The binder, a nanobody, covers a patch of a DUF2750 domain-containing protein from Flavobacteriaceae where helix, strands and loops meet. Aromatic and aliphatic side chains lie among lysines on this surface. Every structure and effect on binding described here is a computed guess, presumably a reasonable one, and none has been measured.

Target sequence: MHEKKYQNIIELNNAERYDYLIRKVADFETIYLIYEKFWQMSTSDINGIECILVFPEKNFAQEHIKLEKSKSVKKKDLYKFINWLEKDKSNKLNLAVFPNQNNEARIVNSSELKNDLLNECEQYE

Starting binder sequence: QVQLVETGGGLVQPGGSLRLSCTASGYSISDDFMNWVRQAPGKGLEWLSGIDGDFGFMYYVDSVKGRFTISRDNAKNTLYLQMNSLQPDDTAVYFCARAKGITDSPEYFDYWGQGTQVTVSS

Folding the sequences together gives this model.
Amino acid sequence: MHEKKYQNIIELNNAERYDYLIRKVADFETIYLIYEKFWQMSTSDINGIECILVFPEKNFAQEHIKLEKSKSVKKKDLYKFINWLEKDKSNKLNLAVFPNQNNEARIVNSSELKNDLLNECEQYE
Amino acid sequence: QVQLVETGGGLVQPGGSLRLSCTASGYSISDDFMNWVRQAPGKGLEWLSGIDGDFGFMYYVDSVKGRFTISRDNAKNTLYLQMNSLQPDDTAVYFCARAKGITDSPEYFDYWGQGTQVTVSS
């Protein structure tokens, strides 16, 4: 990724980065997640809340974990991800959407993120 | 021909740690909800922890959260349970088990290992 594109996007506020993610993952039908080693989904502490981190593009996720050698970035199919959110019937998952380098992000539950993703995906049908 | 084989049990002092392994053969664990369940002497089955297939999110019963860690290595077709801060009431036979969907109810688990004994005693 070009450094100027990275800086313009990462400097957006939490709400703007949220909207950016929703549009990008709906358009490309992929979402990026952080894993510990290879097989376990990682969580991170965002403002004292244990959150799953989600990213719109590989380079943002890679830059976020660049100093954490035990972690890796995985690309996942968006509709499989949406179906997975649906399985969280008690809404116990916390998702931090597109955190910046200061670990700031809008935090949402499973149903909220699922609904926003589905609404955006309908616009491409 | 599906088999789940648990290893890593044994005798440990209170406060000690053990790591259990569950190796699957005849099928791949990567798509399923894989679980650890225990049965203490004279008691029923108690679900402890599970890890979901495609996304690898980890679930725990409240009583072991923070002490036990579930993990898996899909390349080795192996599920793990790291148990720390063990106490005498953790003494049980520990089983790994599979479900097609996410559930904490052992009656819905269709493949079971034979179990491995964990004994916590001074």

At the start, most contacts come from the binder's CDR2 loop. Its F55 sits among target L33, M41, K76, K80, F81 and W84, while its F57 lies against target I52, W84 and L93. Each variant is made from the parent sequence, meaning the best design so far, and compared with it. All substitutions are on the binder.

Under D52F and I102E, predicted affinity for the target goes down. In the parent sequence, binder D52 rests against target W84 and hydrogen-bonds to it, while binder I102 in CDR3 leans on target K87. Phenylalanine cannot make aspartate's hydrogen bond, which may matter, but the variant has no reliable modelled position to confirm this. Neither substitution is kept.

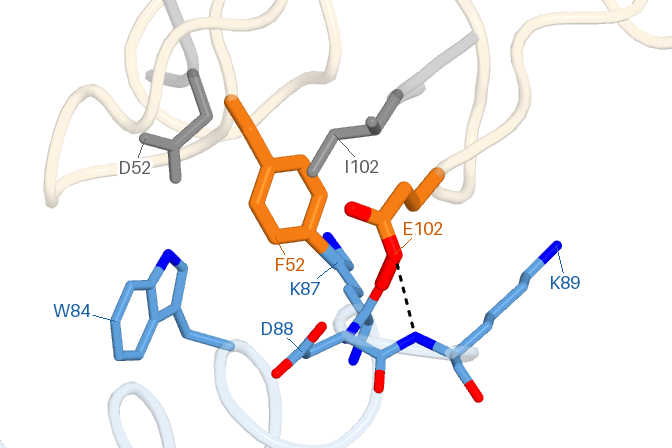
D52F and I102E near target W84, K87, D88 and K89, with old side chains gray, new ones orange and target residues blue. Here and below, any dashes link polar atoms that lie close in one sampled model; some don't hold up in repeat predictions, and the text doesn't count them.

After F55V and F57M, the binder is expected to hold the target more loosely than the parent sequence does. Both rings that lie against target W84 and its nonpolar neighbors are gone. Valine is shorter and methionine more flexible, so they plausibly fill this surface less well, although their placement is uncertain. The parent sequence stays.

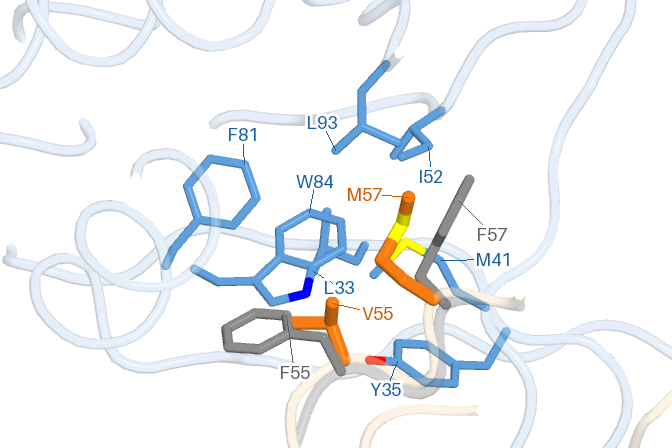
F55V and F57M, laid onto the parent pose, near target L33, I52, F81 and W84.

With D52L and F55V on the binder, computed affinity decreases, and the pair is dropped. Leucine cannot accept the hydrogen bond from target W84, and valine probably cannot span the surface from target L33 to W84. The new contacts are unclear, and either substitution could be responsible.

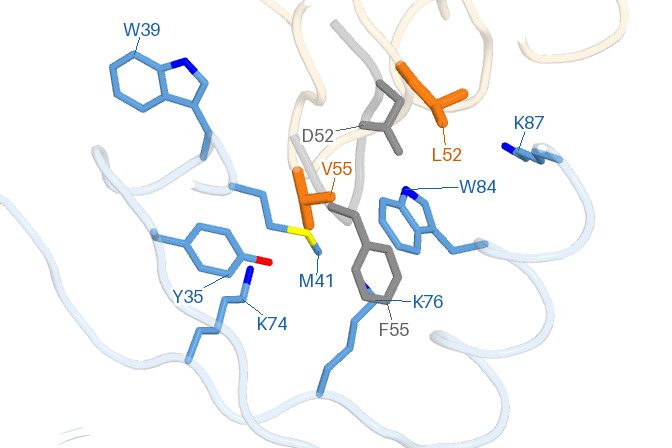
D52L and F55V near target Y35, M41, K76 and W84.

Predicted affinity for the G56S and F57I variant goes down, so it is set aside. Binder G56 makes a backbone-to-backbone hydrogen bond with target M41, which serine could in principle keep. Isoleucine replaces the flat ring against target I52, W84 and L93 with a branched chain. That may fit poorly, but no trustworthy arrangement emerges to show it.

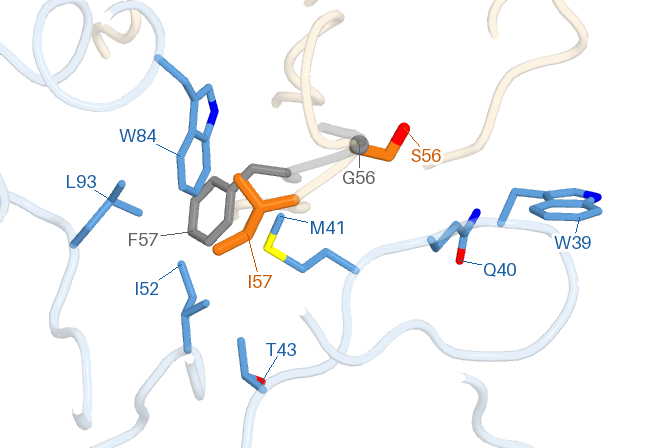
G56S and F57I near target M41, I52, W84 and L93.

When F55Y and G56A are introduced, the modelled complex is weaker, and the parent sequence stands. Tyrosine adds a hydroxyl to the ring beside target L33, M41 and F81, and burying a polar group without a partner is generally costly. This is only a possible cause, since alanine also adds a methyl next door and the variant's geometry is unresolved.

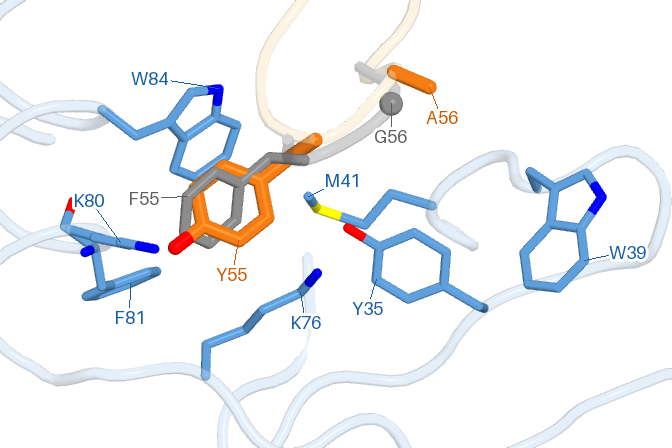
F55Y and G56A near target Y35, M41, F81 and W84.

Under G56F and S105N, predicted affinity goes up. Binder F56 keeps the backbone bond to target M41 and lays its ring against target Y35, W39 and Q40, where glycine has no side chain to offer. Binder D54 also gains a salt bridge with target K87. Binder position 105 has no lasting contact before or after, so the ring is the likelier contributor, though it is not tested alone. Both substitutions enter the parent sequence.

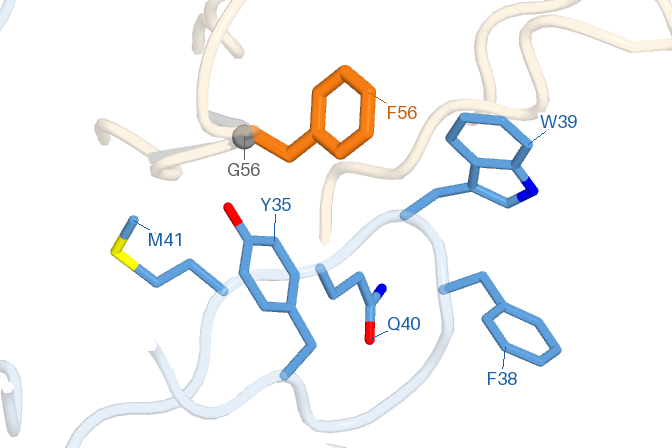
G56F near target Y35, W39, Q40 and M41.

After F55V and M58H, the binder is predicted to hold on far more loosely than the new parent sequence does. Valine shrinks the side chain nestled between target L33 and W84, while histidine puts a stiffer, more polar group where methionine touches target Q40. Both contacts may suffer, but the variant cannot be placed with confidence. It is discarded.

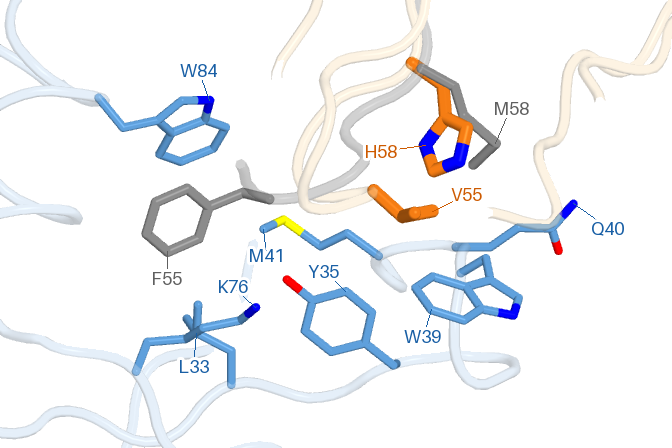
F55V and M58H, laid onto the parent pose, near target L33, Q40, M41 and W84.

With F56D and K100E on the binder, computed affinity decreases sharply, and neither is retained. Aspartate brings a charge to where the ring meets target Y35 and W39, presumably giving up that packing. Binder K100 has no stable contact to lose, but without a dependable structure for the variant, its charge reversal cannot be ruled out as a cause.

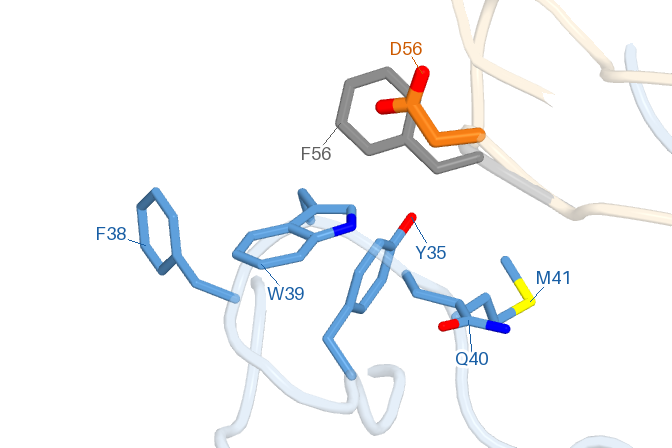
F56D near target Y35, W39, Q40 and M41.

Predicted affinity for the F57V and M58V variant goes down. In the parent sequence, binder F57 now reaches target M41 and T43 as well as I52, W84 and L93, and binder M58 lies along target Q40. Two short valines probably lack that reach, though where they sit is uncertain. The parent sequence is unchanged.

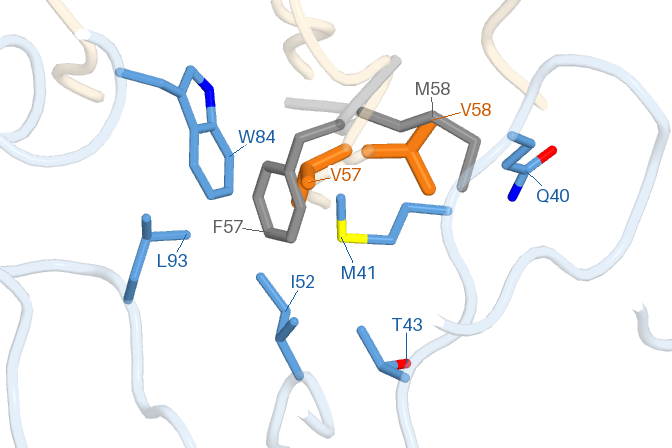
F57V and M58V near target Q40, T43, I52, W84 and L93.

When D52W and F55D are introduced, the complex is predicted to be far weaker, and the pair is rejected. A bulky tryptophan replaces the small hydrogen-bond partner of target W84, and a carboxylate replaces the ring beside target L33, M41 and F81. Crowding and a buried charge are both plausible penalties, but no clear binding mode distinguishes them.

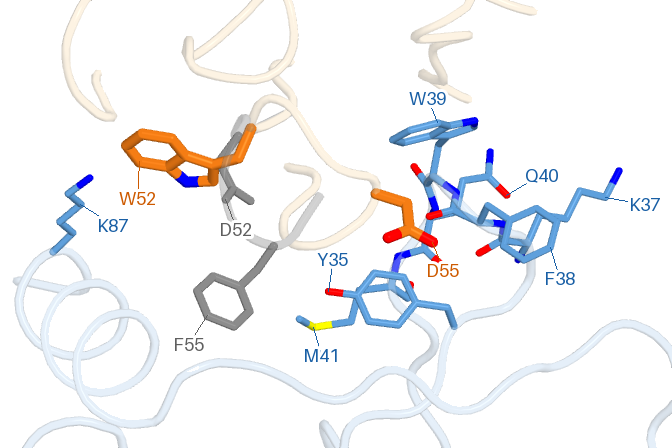
D52W and F55D, laid onto the parent pose, near target Y35, W39, M41 and K87.

Under F33T and D54E, predicted affinity goes up greatly. The direct contacts do not explain this: binder position 33 in CDR1 has no persistent contact either way, and binder E54 gives up the salt bridge with target K87 and only grazes target K76 and K80.

The binder as a whole shifts, however. Its Y59 meets target K92, and its I102 gains packing against target W84 and a backbone hydrogen bond with target K87. In exchange, binder F56, S71 and D73 leave target Y35, Q40 and W39, respectively. The new seating may account for the gain, though neither substitution can be singled out. Both are carried forward.

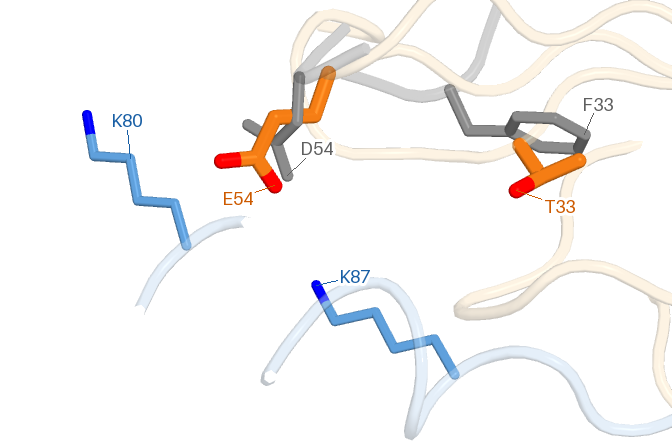
F33T and D54E, shown with target K80 and K87.

After F56D and T103G, the binder is expected to hold on more loosely than the parent sequence does. Binder D56 keeps the backbone bond to target M41. Glycine, however, loses the hydrogen bond from binder T103 to target S90 and merely brushes target K92. Binder I102 also loses its backbone bonds to target K89 and S90, and binder Y59 leaves target K92. This suggests a slackened CDR3, although the aspartate may contribute. The variant is not kept.

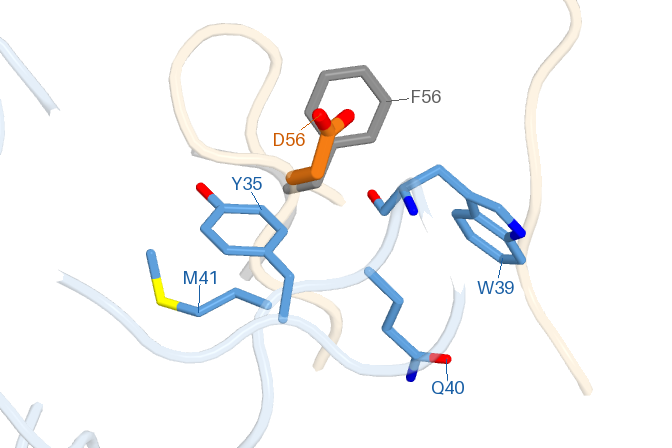
F56D beside target Y35, W39, Q40 and M41.

With F55V and M58H on the current parent sequence, computed affinity decreases steeply, and the pair is again dropped. Despite the shift, binder F55 and M58 have the same partners as before, and replacing them leaves no convincing fit. The added CDR3 contacts apparently cannot compensate.

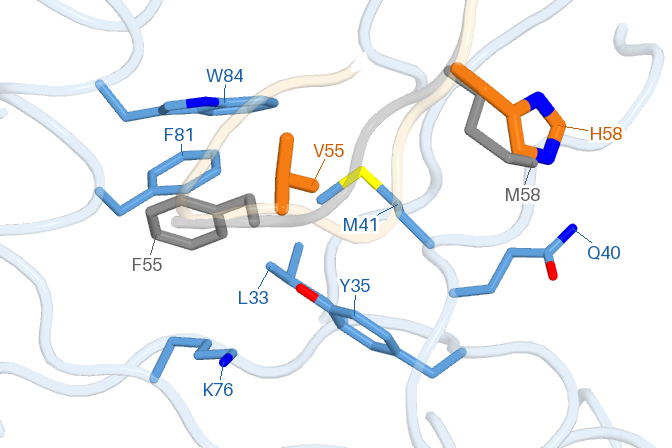
F55V and M58H, laid onto the parent pose, near target L33, Q40, F81 and W84.

Predicted affinity for the D52V and Y108E variant goes down a long way, so the parent sequence remains. Valine removes the hydrogen bond to target W84, whereas binder Y108 only skims target K89. The lost bond is the more obvious suspect and fits the other replacements of binder D52, but the variant's own contacts cannot be established.

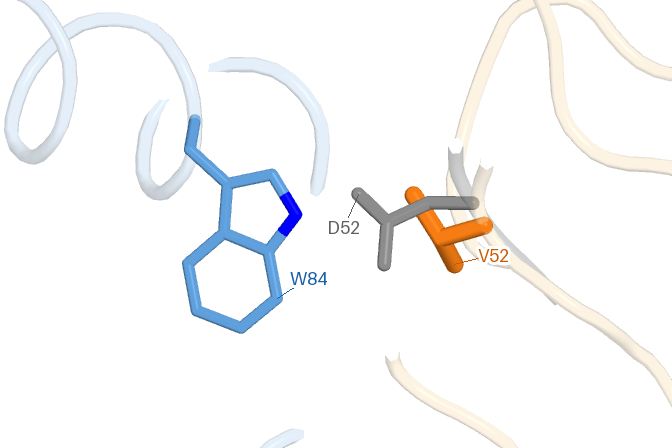
D52V beside target W84.

When S30D and M58S are introduced, the modelled complex is tighter. Binder S58 hydrogen-bonds to target Q40, where methionine simply rests against it, and a hydroxyl is a natural partner for a glutamine. Binder E54 also gains a salt bridge with target K87. Binder position 30 makes no consistent contact as either residue, though its new negative charge could help near a lysine-rich surface. Both substitutions are kept.

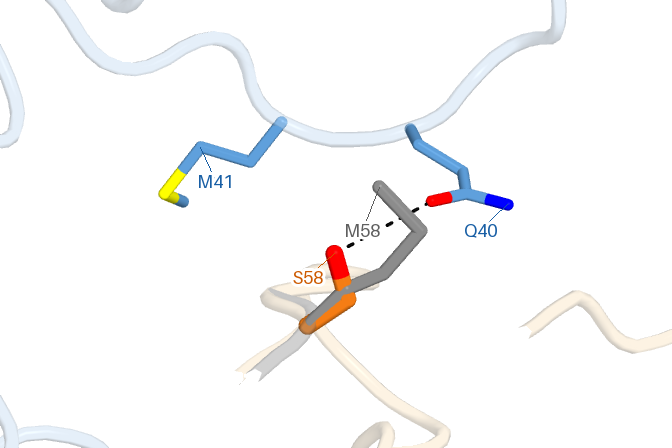
M58S near target Q40 and M41.

This variant is the best design overall, carrying S30D, F33T, D54E, G56F, M58S and S105N. It is predicted to bind far better than the starting binder, with moderate confidence in the modelled interface.

Final binder sequence: QVQLVETGGGLVQPGGSLRLSCTASGYSIDDDTMNWVRQAPGKGLEWLSGIDGEFFFSYYVDSVKGRFTISRDNAKNTLYLQMNSLQPDDTAVYFCARAKGITDNPEYFDYWGQGTQVTVSS

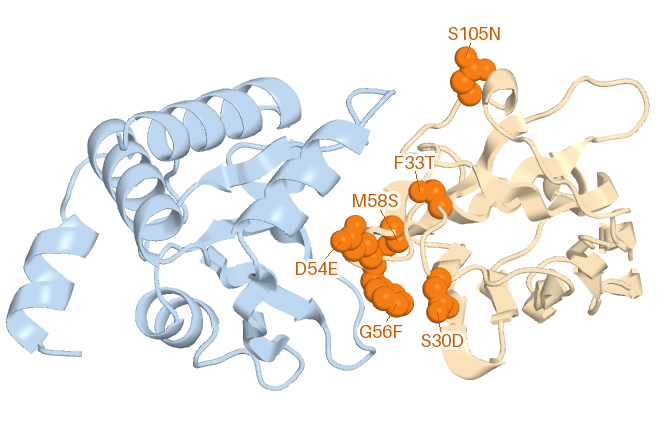
The final complex, with the target pale blue, the binder pale orange and side chains that differ from the start as orange spheres.

The predictions favor a binder that keeps phenylalanines at 55 and 57, against the nonpolar surface around target M41 and W84, and an aspartate at 52 to hydrogen-bond with that tryptophan. Phenylalanine is favored at binder position 56, though only its backbone bond to target M41 persists in the final complex. Around this core, the preferred partners are polar: binder S58 for target Q40, binder E54 for target K87, and framework K65 of the binder for target E50. In CDR3, the binder's nonpolar I102 lies against target W84, K92 and L93 while its backbone bonds to target K87, K89 and S90. Binder T103 and D104 hydrogen-bond to target S90, and the aspartate also pairs with target K92.

The predictions disfavor variants with a hydrophobic residue at binder position 52, a smaller or more polar one at 55, a nonaromatic one at 57, aspartate at 56 or glycine at 103. Because every substitution comes paired with another, these preferences are inferences, best supported at 52, 55 and 57, where several variants agree.